# Reading the interface of a minibinder against a Nitrosomonas hemerythrin-domain protein

The starting design was a 92-residue minibinder that laid its third helix across a mostly helical surface of its target, the hemerythrin HHE cation binding domain-containing protein from Nitrosomonas. All structures and binding effects described here were predicted by computation, and none was measured.

Target sequence: MKRHKSLYPLSHDHHHALVQAKNLRIAAKNADDKETLRQVAMQTITYWSNDLCAHFRQEEVILLPVFARHTTADHPEIVETLRQHDDIRAAVDQLKNDLEQAANLAVASQTLADQLSQHIRYEEQRLFPLLQEVLPEEALWEIHHRLTTAQGANH

Starting binder sequence: AGPLLRRLRKKLNRIAAEADALLAGDPTEAELQKMLAKVEKFLGKIQRVAADLEAAGAPEKYLKFAREIVNLTGYYQLKHHRRIHKVRAANQ

Modelled complex:
């Protein structure tokens, strides 16, 4: 199934998120190089703060509420998306804490990298195809309009 | 329309503050269901207001404002359903 054009802004964000997750995973697997791992972990936290947090927010306040209006508010895929967002926020917080405490970074970095890449693949392979199948054309373009206007002030 | 939407946004802000305080703690399912009912009642109200504005041909700035209130209220609805699911899973 071809990605509907209305979702391109979110899918473009997903490409960058996968690259950052890959870089973090590679650094975590080479954890004997502690300075490189520290640098990549800090880059990941910066990326979260500057980009990914706002991306999750767009999904939570624009995408999912529109989908819920056409399905149900307790839809299993909405609940799962929010669960994955919560888990990633907790993983970011753990990595920040480990950085602050000068703790070993390998486990928290591996956890965040895995959770982030799995979440992006879930959205691209499960959530977004479902949205395209269920939502009428008008709802998809409502989402796009909202993503590309004032709600995008962080970007 | 402007004064009405401003009043509804203020009500949303109060509901959101109450919801955020509840969610920051360790709420029971009963407490979550009670807050969810309040959120859903308000969501129904703002959805009707948004529909009425659209049917009346209101200027786009008012339609946009109403949709923002609808969407943010909807987000709080989703947060409560997610948390209820989490509480139920922990009790199994």

At one end of the interface, binder E68 formed a salt bridge with target R146, and binder N71 hydrogen-bonded to target R69. In the middle, binder Y75 lay against target E60 and V61 and hydrogen-bonded to that glutamate, while binder L78 nestled among target L64, P65, A73 and I78.

Along the side, binder Q77 and H81 met a target loop, both at A73 and the histidine also at D74. At the other end, binder R82 rested on target L82 and R83 and paired with D86, and binder H85 touched target V79. Each variant was built on the best design so far, which I call the parent sequence.

## The central face of the binding helix

The first variant made one substitution in the binder, Y75R, and the predicted outcome for binding was a steep decline. The tyrosine had covered target E60 and V61, whereas the arginine variant could not be placed reliably on the target. Arginine beside a glutamate looks attractive on paper, but a flexible, charged chain was probably a poor replacement for a broad ring lying on valine.

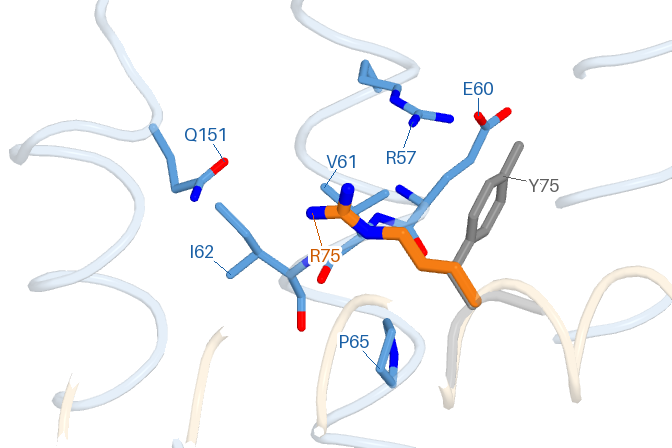
Binder Y75R laid onto the parent's pose near target E60, V61 and P65, with the old side chain gray, the new one orange and target residues blue. Here and below, any dashes link polar atoms that lie close in one sampled model; the description keeps to bonds found in a majority of the models.

Engineered into the parent sequence, Y75N and R82E greatly loosened predicted binding, and no dependable complex emerged. Asparagine offered much less surface than the ring on target E60 and V61, and glutamate put a negative charge where arginine had paired with target D86. Either could have caused the loss.

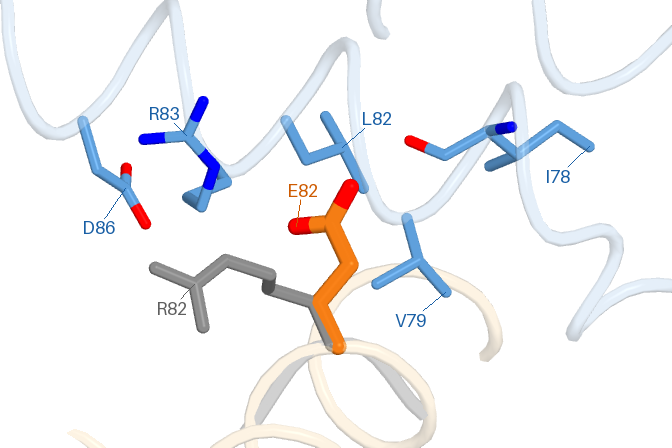
Binder R82E laid onto the parent's pose, with target V79, L82, R83 and D86.

What the N71G and H81K variant did to modelled binding was reduce it sharply. Glycine removed the amide that had bonded to target R69, and lysine replaced the ring against target A73 and D74. With no trustworthy pose to inspect, I could not divide the effect between them.

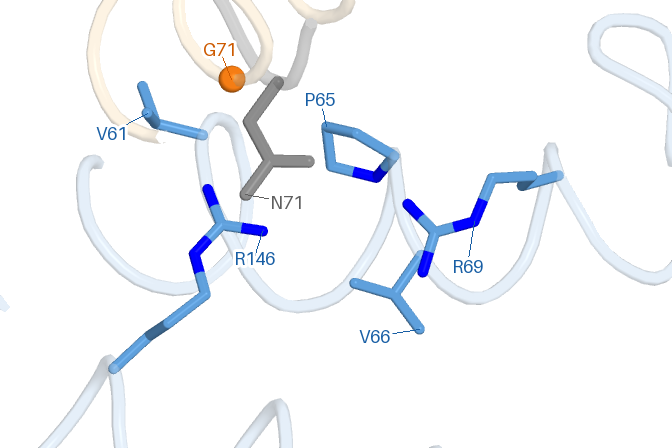
Binder N71G beside target V61, P65, R69 and R146.

## The flanks: the target's last helix and its A73 loop

K64L with Q77A probably left the binder holding the target far less tightly, going by the prediction. Binder K64 had only grazed target R146, while Q77 had leaned on target A73. The variant had no well-defined placement, so lost support at the loop was only a plausible explanation.

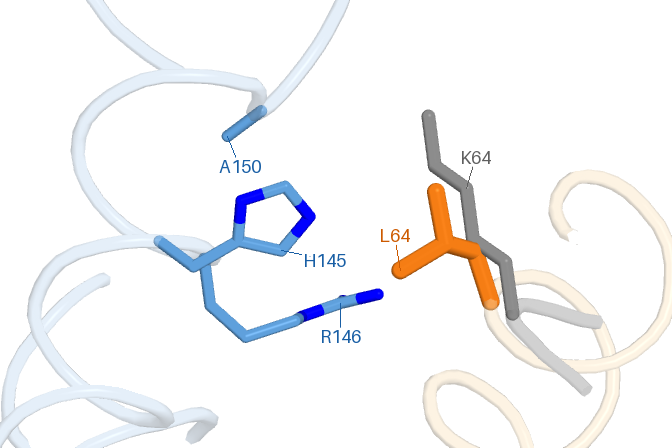
Binder K64L near target H145, R146 and A150.

Carrying K64R, the binder formed a predicted interaction that roughly matched that of the parent sequence. A glancing contact with target R146 became an equally faint one with target T149. Neither long, positive side chain seemed to contribute much, and the substitution was not kept.

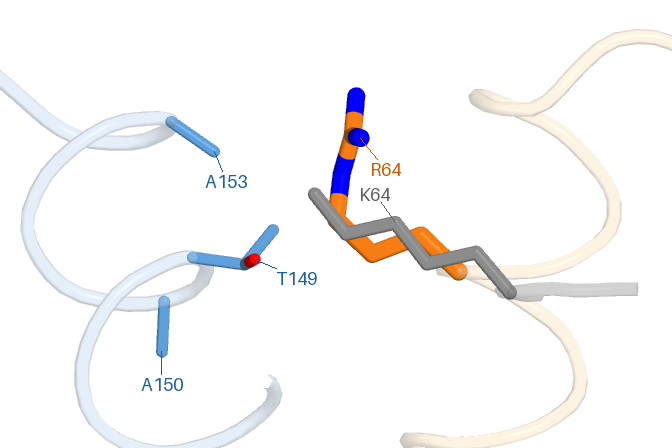
Binder K64R near target T149, A150 and A153.

With Q77W and H81Y, the binder appeared in the model to bind much less tightly. Both original residues had sat against the target loop at A73, and the variant found no convincing way to dock. Two larger aromatic side chains may have crowded that loop, although neither was tested alone.

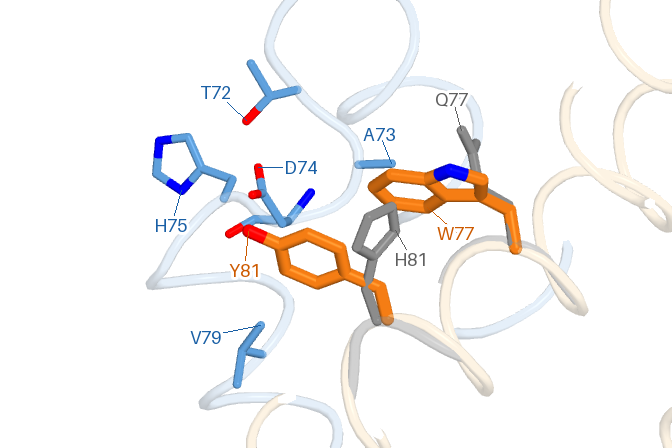
Binder Q77W and H81Y laid onto the parent's pose, beside target T72, A73, D74 and H75.

## Charged and polar contacts around the center

The next variant combined K79R and H85E, and the computed outcome was essentially no change. Binder K79 had lacked a steady partner, whereas R79 lay on target L82 and formed a salt bridge with D86, but also approached the positive target R89. Binder E85 touched target V79 as the histidine had, and binder Y75 lost its hydrogen bond to target E60. Gains and costs may have cancelled, and the parent sequence stayed.

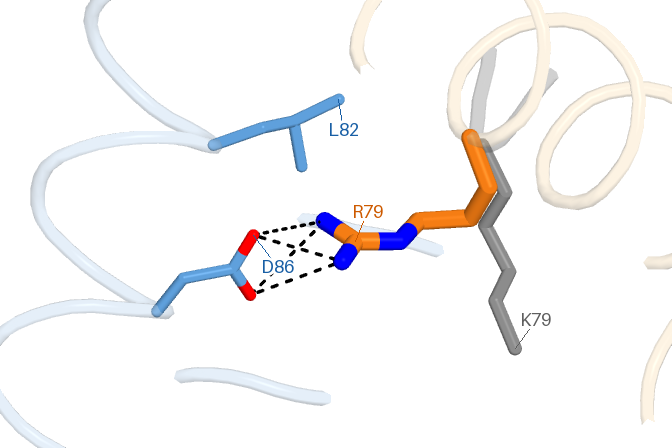
Binder K79R with target L82 and D86.

Introduced together, E68R and L72A loosened predicted binding severely. The salt bridge from binder E68 to target R146 disappeared, as did the light contact of binder L72 with target R57 and V61, and neither replacement found a stable partner. Binder R67 and N71 picked up contacts with target R146, and N71 also bonded to the backbone of target V61, but these did not compensate. Charge reversal near an arginine and loss of nonpolar cover were both reasonable suspects.

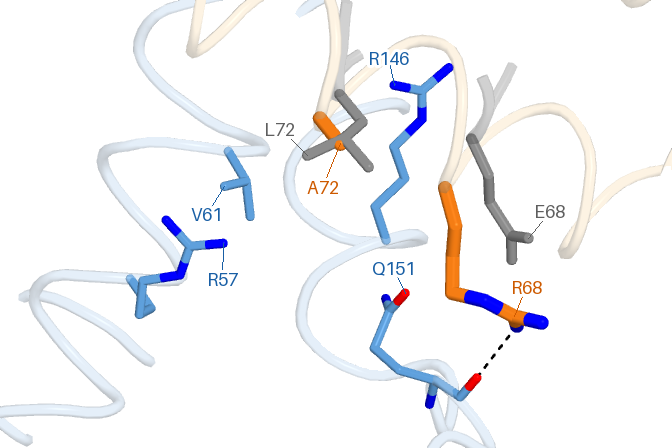
Binder E68R and L72A with target R57, V61 and R146.

The effect of N71Q plus Y75V, relative to the parent sequence, was a large reduction in expected binding. No reliable pose remained. The longer glutamine may have misplaced the amide that had reached target R69. Valine, short and less comfortable in a helix, was unlikely to cover target E60 and V61 as tyrosine had.

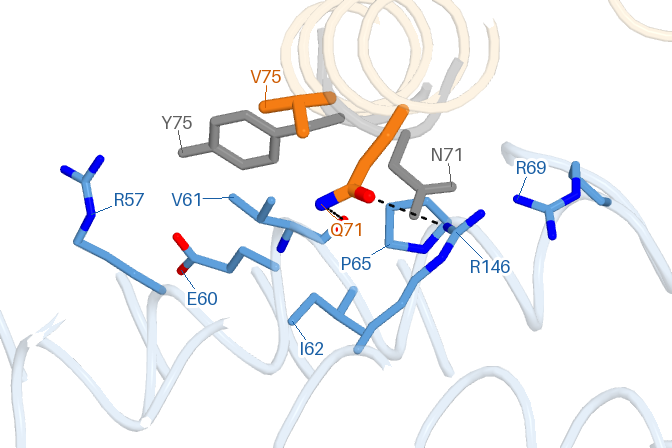
Binder N71Q and Y75V with target E60, V61, P65 and R69.

By prediction, K64L with H81T probably left the binder attached about as tightly as before. Binder L64 settled against target H145, where lysine had merely brushed target R146. Binder T81 kept the contact with target D74 but gave up A73, and the hydrogen bond from binder Y75 to target E60 was again absent.

The pair was not carried forward. Since K64L was tolerated here, Q77A became the likelier cause of the earlier drop with K64L and Q77A.

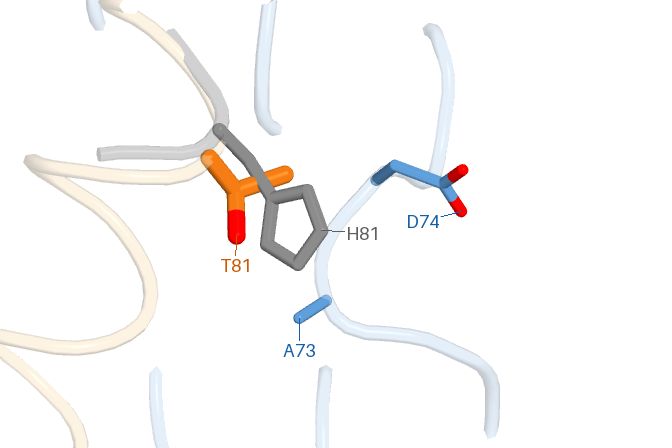
Binder H81T against target A73 and D74.

## The patches around target L82 and V61

Carrying R82Y, the binder formed a predicted interaction stronger than that of the parent sequence. Tyrosine preserved the contacts with target L82 and R83 and replaced the salt bridge to D86 with a hydrogen bond and direct packing. A rigid, largely nonpolar ring may have suited this partly hydrophobic patch better than arginine.

The gain came despite loss of the hydrogen bond between binder Y75 and target E60, suggesting that this bond was dispensable. The variant became the parent sequence.

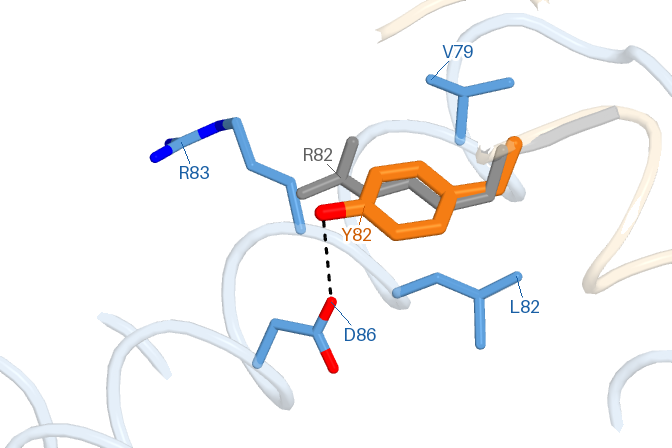
Binder R82Y among target V79, L82, R83 and D86.

With N71G and Y82M, the binder appeared to bind more tightly still in the model, and both substitutions were kept. Binder N71, which in this parent rested on target V61, gave way to a glycine that only skimmed target V61, P65 and R146. Methionine gave up target R83 and D86 and lay on the hydrophobic V79 and L82.

A better nonpolar match at binder position 82 or less crowding at 71 could each have helped. The result also cast suspicion on H81K in the earlier N71G pairing, though the background differed.

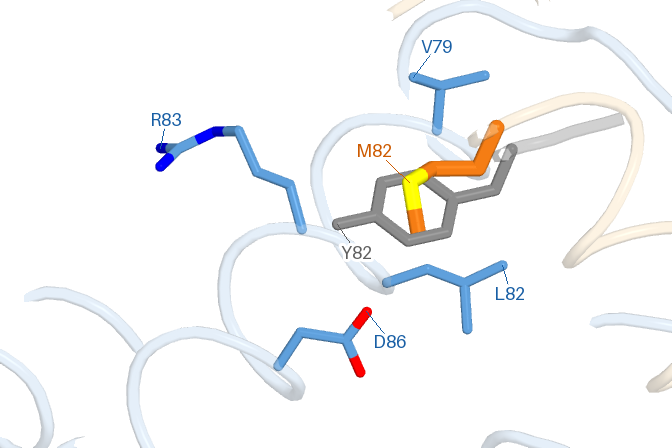
Binder Y82M among target V79, L82, R83 and D86.

The reversion G71N was then made alone, and the predicted outcome was a decline. In place of glycine's faint contacts, asparagine hydrogen-bonded to target R69. Binder Y75 also gained packing and a hydrogen bond with target R57, while binder R67 came close to the like-charged target R146.

This isolated glycine as the preferred residue in this background, so it stayed. The added hydrogen bonds did not explain the result, but charge repulsion or a less comfortable seating of the helix might have outweighed them.

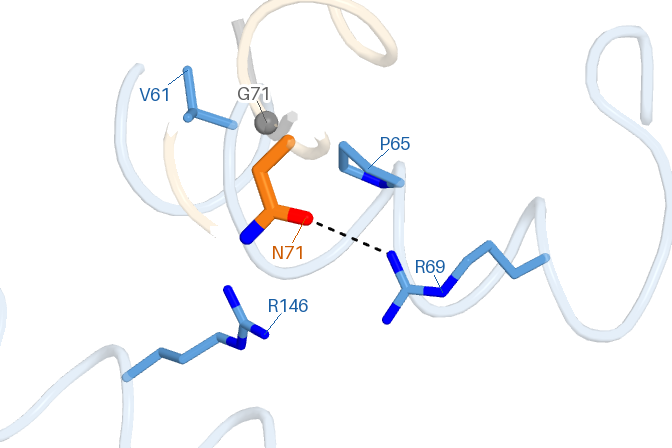
Binder G71N with target V61, P65, R69 and R146.

## The hydrophobic center and the edge at target H145

Engineered into the parent sequence, K64D and L78I tightened predicted binding, and both were carried forward. Binder K64 had scarcely reached target T149, whereas aspartate hydrogen-bonded to target H145. Binder I78 retained the leucine's contacts with target L64, P65, A73 and I78 and added target L82. Elsewhere, binder R67 gained a backbone hydrogen bond with target R146, and binder K79 drew near the positive target R89.

An acid plausibly suited the neighborhood of target H145 and R146, and isoleucine's branching may have fitted the hydrophobic center better. Neither substitution was tested singly.

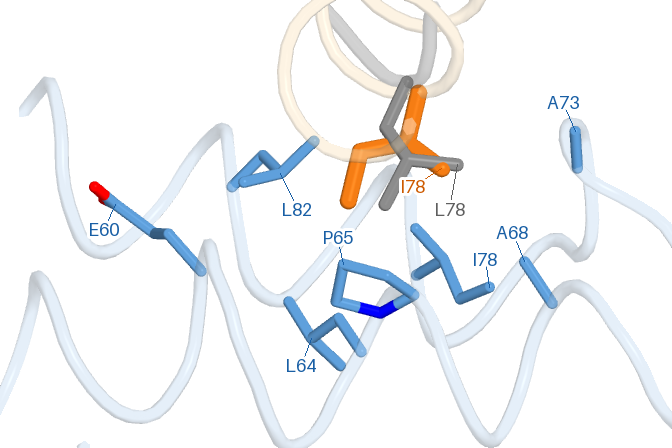
Binder L78I among target L64, P65, A73, I78 and L82.

What restoring two starting residues, through D64K and M82R, did to computed binding was reduce it. Lysine traded the hydrogen bond to target H145 for a slight touch on T149. Arginine recovered target R83 and the salt bridge with D86 and still met L82, but let go of V79. The salt bridge evidently did not offset the combined costs, and the parent sequence was retained.

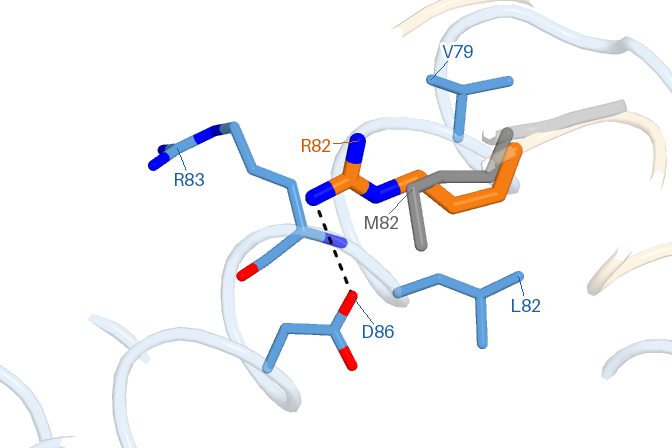
Binder M82R with target V79, L82, R83 and D86.

E68M with Y75L probably left the binder far more weakly bound, according to the prediction. Binder E68 had only marginal contact with target R146 by now, and methionine merely brushed that residue and target V61. Binder L75 still met target E60 but lost the tyrosine's packing on V61.

Farther along, binder K79 lost its salt bridge to target D86 and its proximity to R89, and binder H85 came off target V79, suggesting that the helix had shifted. Loss of the ring fitted the other results at position 75, although E68M may have contributed. Neither substitution was kept.

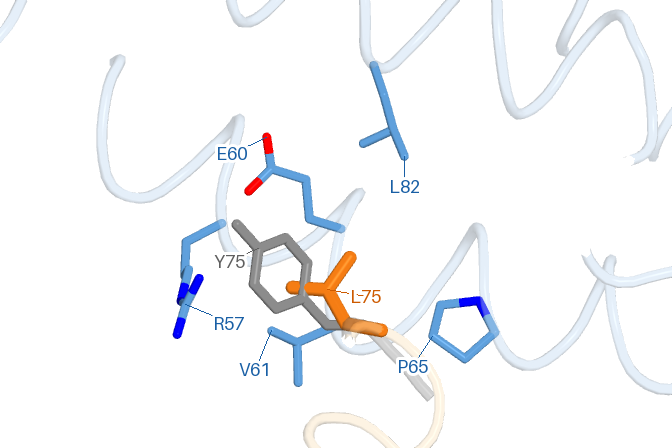
Binder Y75L with target R57, E60, V61 and P65.

## The whole interface

The best design overall carried K64D, N71G, L78I and R82M relative to the start. It was predicted to bind far better, and its interface was modelled with confidence. That interface also included a hydrogen bond from the binder's own E60 to target H145, and binder L72 lying against target V61.

Final binder sequence: AGPLLRRLRKKLNRIAAEADALLAGDPTEAELQKMLAKVEKFLGKIQRVAADLEAAGAPEKYLDFAREIVGLTGYYQIKHHMRIHKVRAANQ

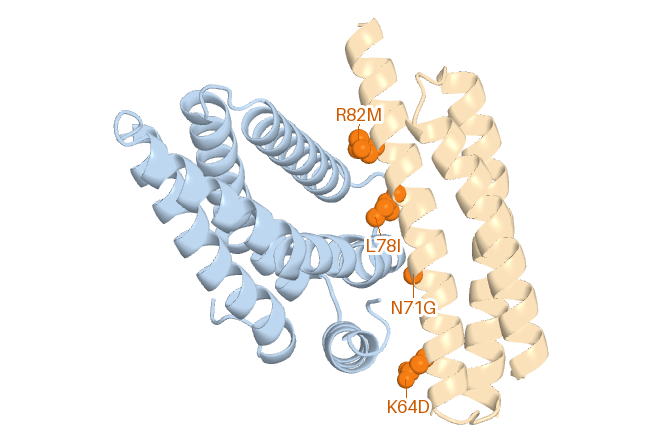
The whole final complex, with the target pale blue, the binder pale orange and side chains that differ from the start as orange spheres.

For this target, the predictions favored a binding helix with a largely nonpolar center. That meant tyrosine at binder position 75 over target E60 and V61, apparently more for its ring than its hydrogen bond, and a branched aliphatic residue at 78. At 82, tyrosine or methionine featured in better designs than arginine did, and at 71 glycine beat asparagine when methionine occupied 82.

At the edges, the favored binder had aspartate at 64 facing target H145, and kept Q77 and H81 against the target loop. Threonine at 81, arginine at 79 and glutamate at 85 were tolerated within their pairs.

The predictions argued most consistently against replacing binder Y75. On the weaker evidence of paired substitutions, they also disfavored alanine at binder position 77, bulky aromatics at both 77 and 81, lysine at 81, glutamate at 82, and reversing the charge at 68 while trimming L72. They favored well-fitted packing on this surface, and an added salt bridge or hydrogen bond was not enough by itself to signal an improvement.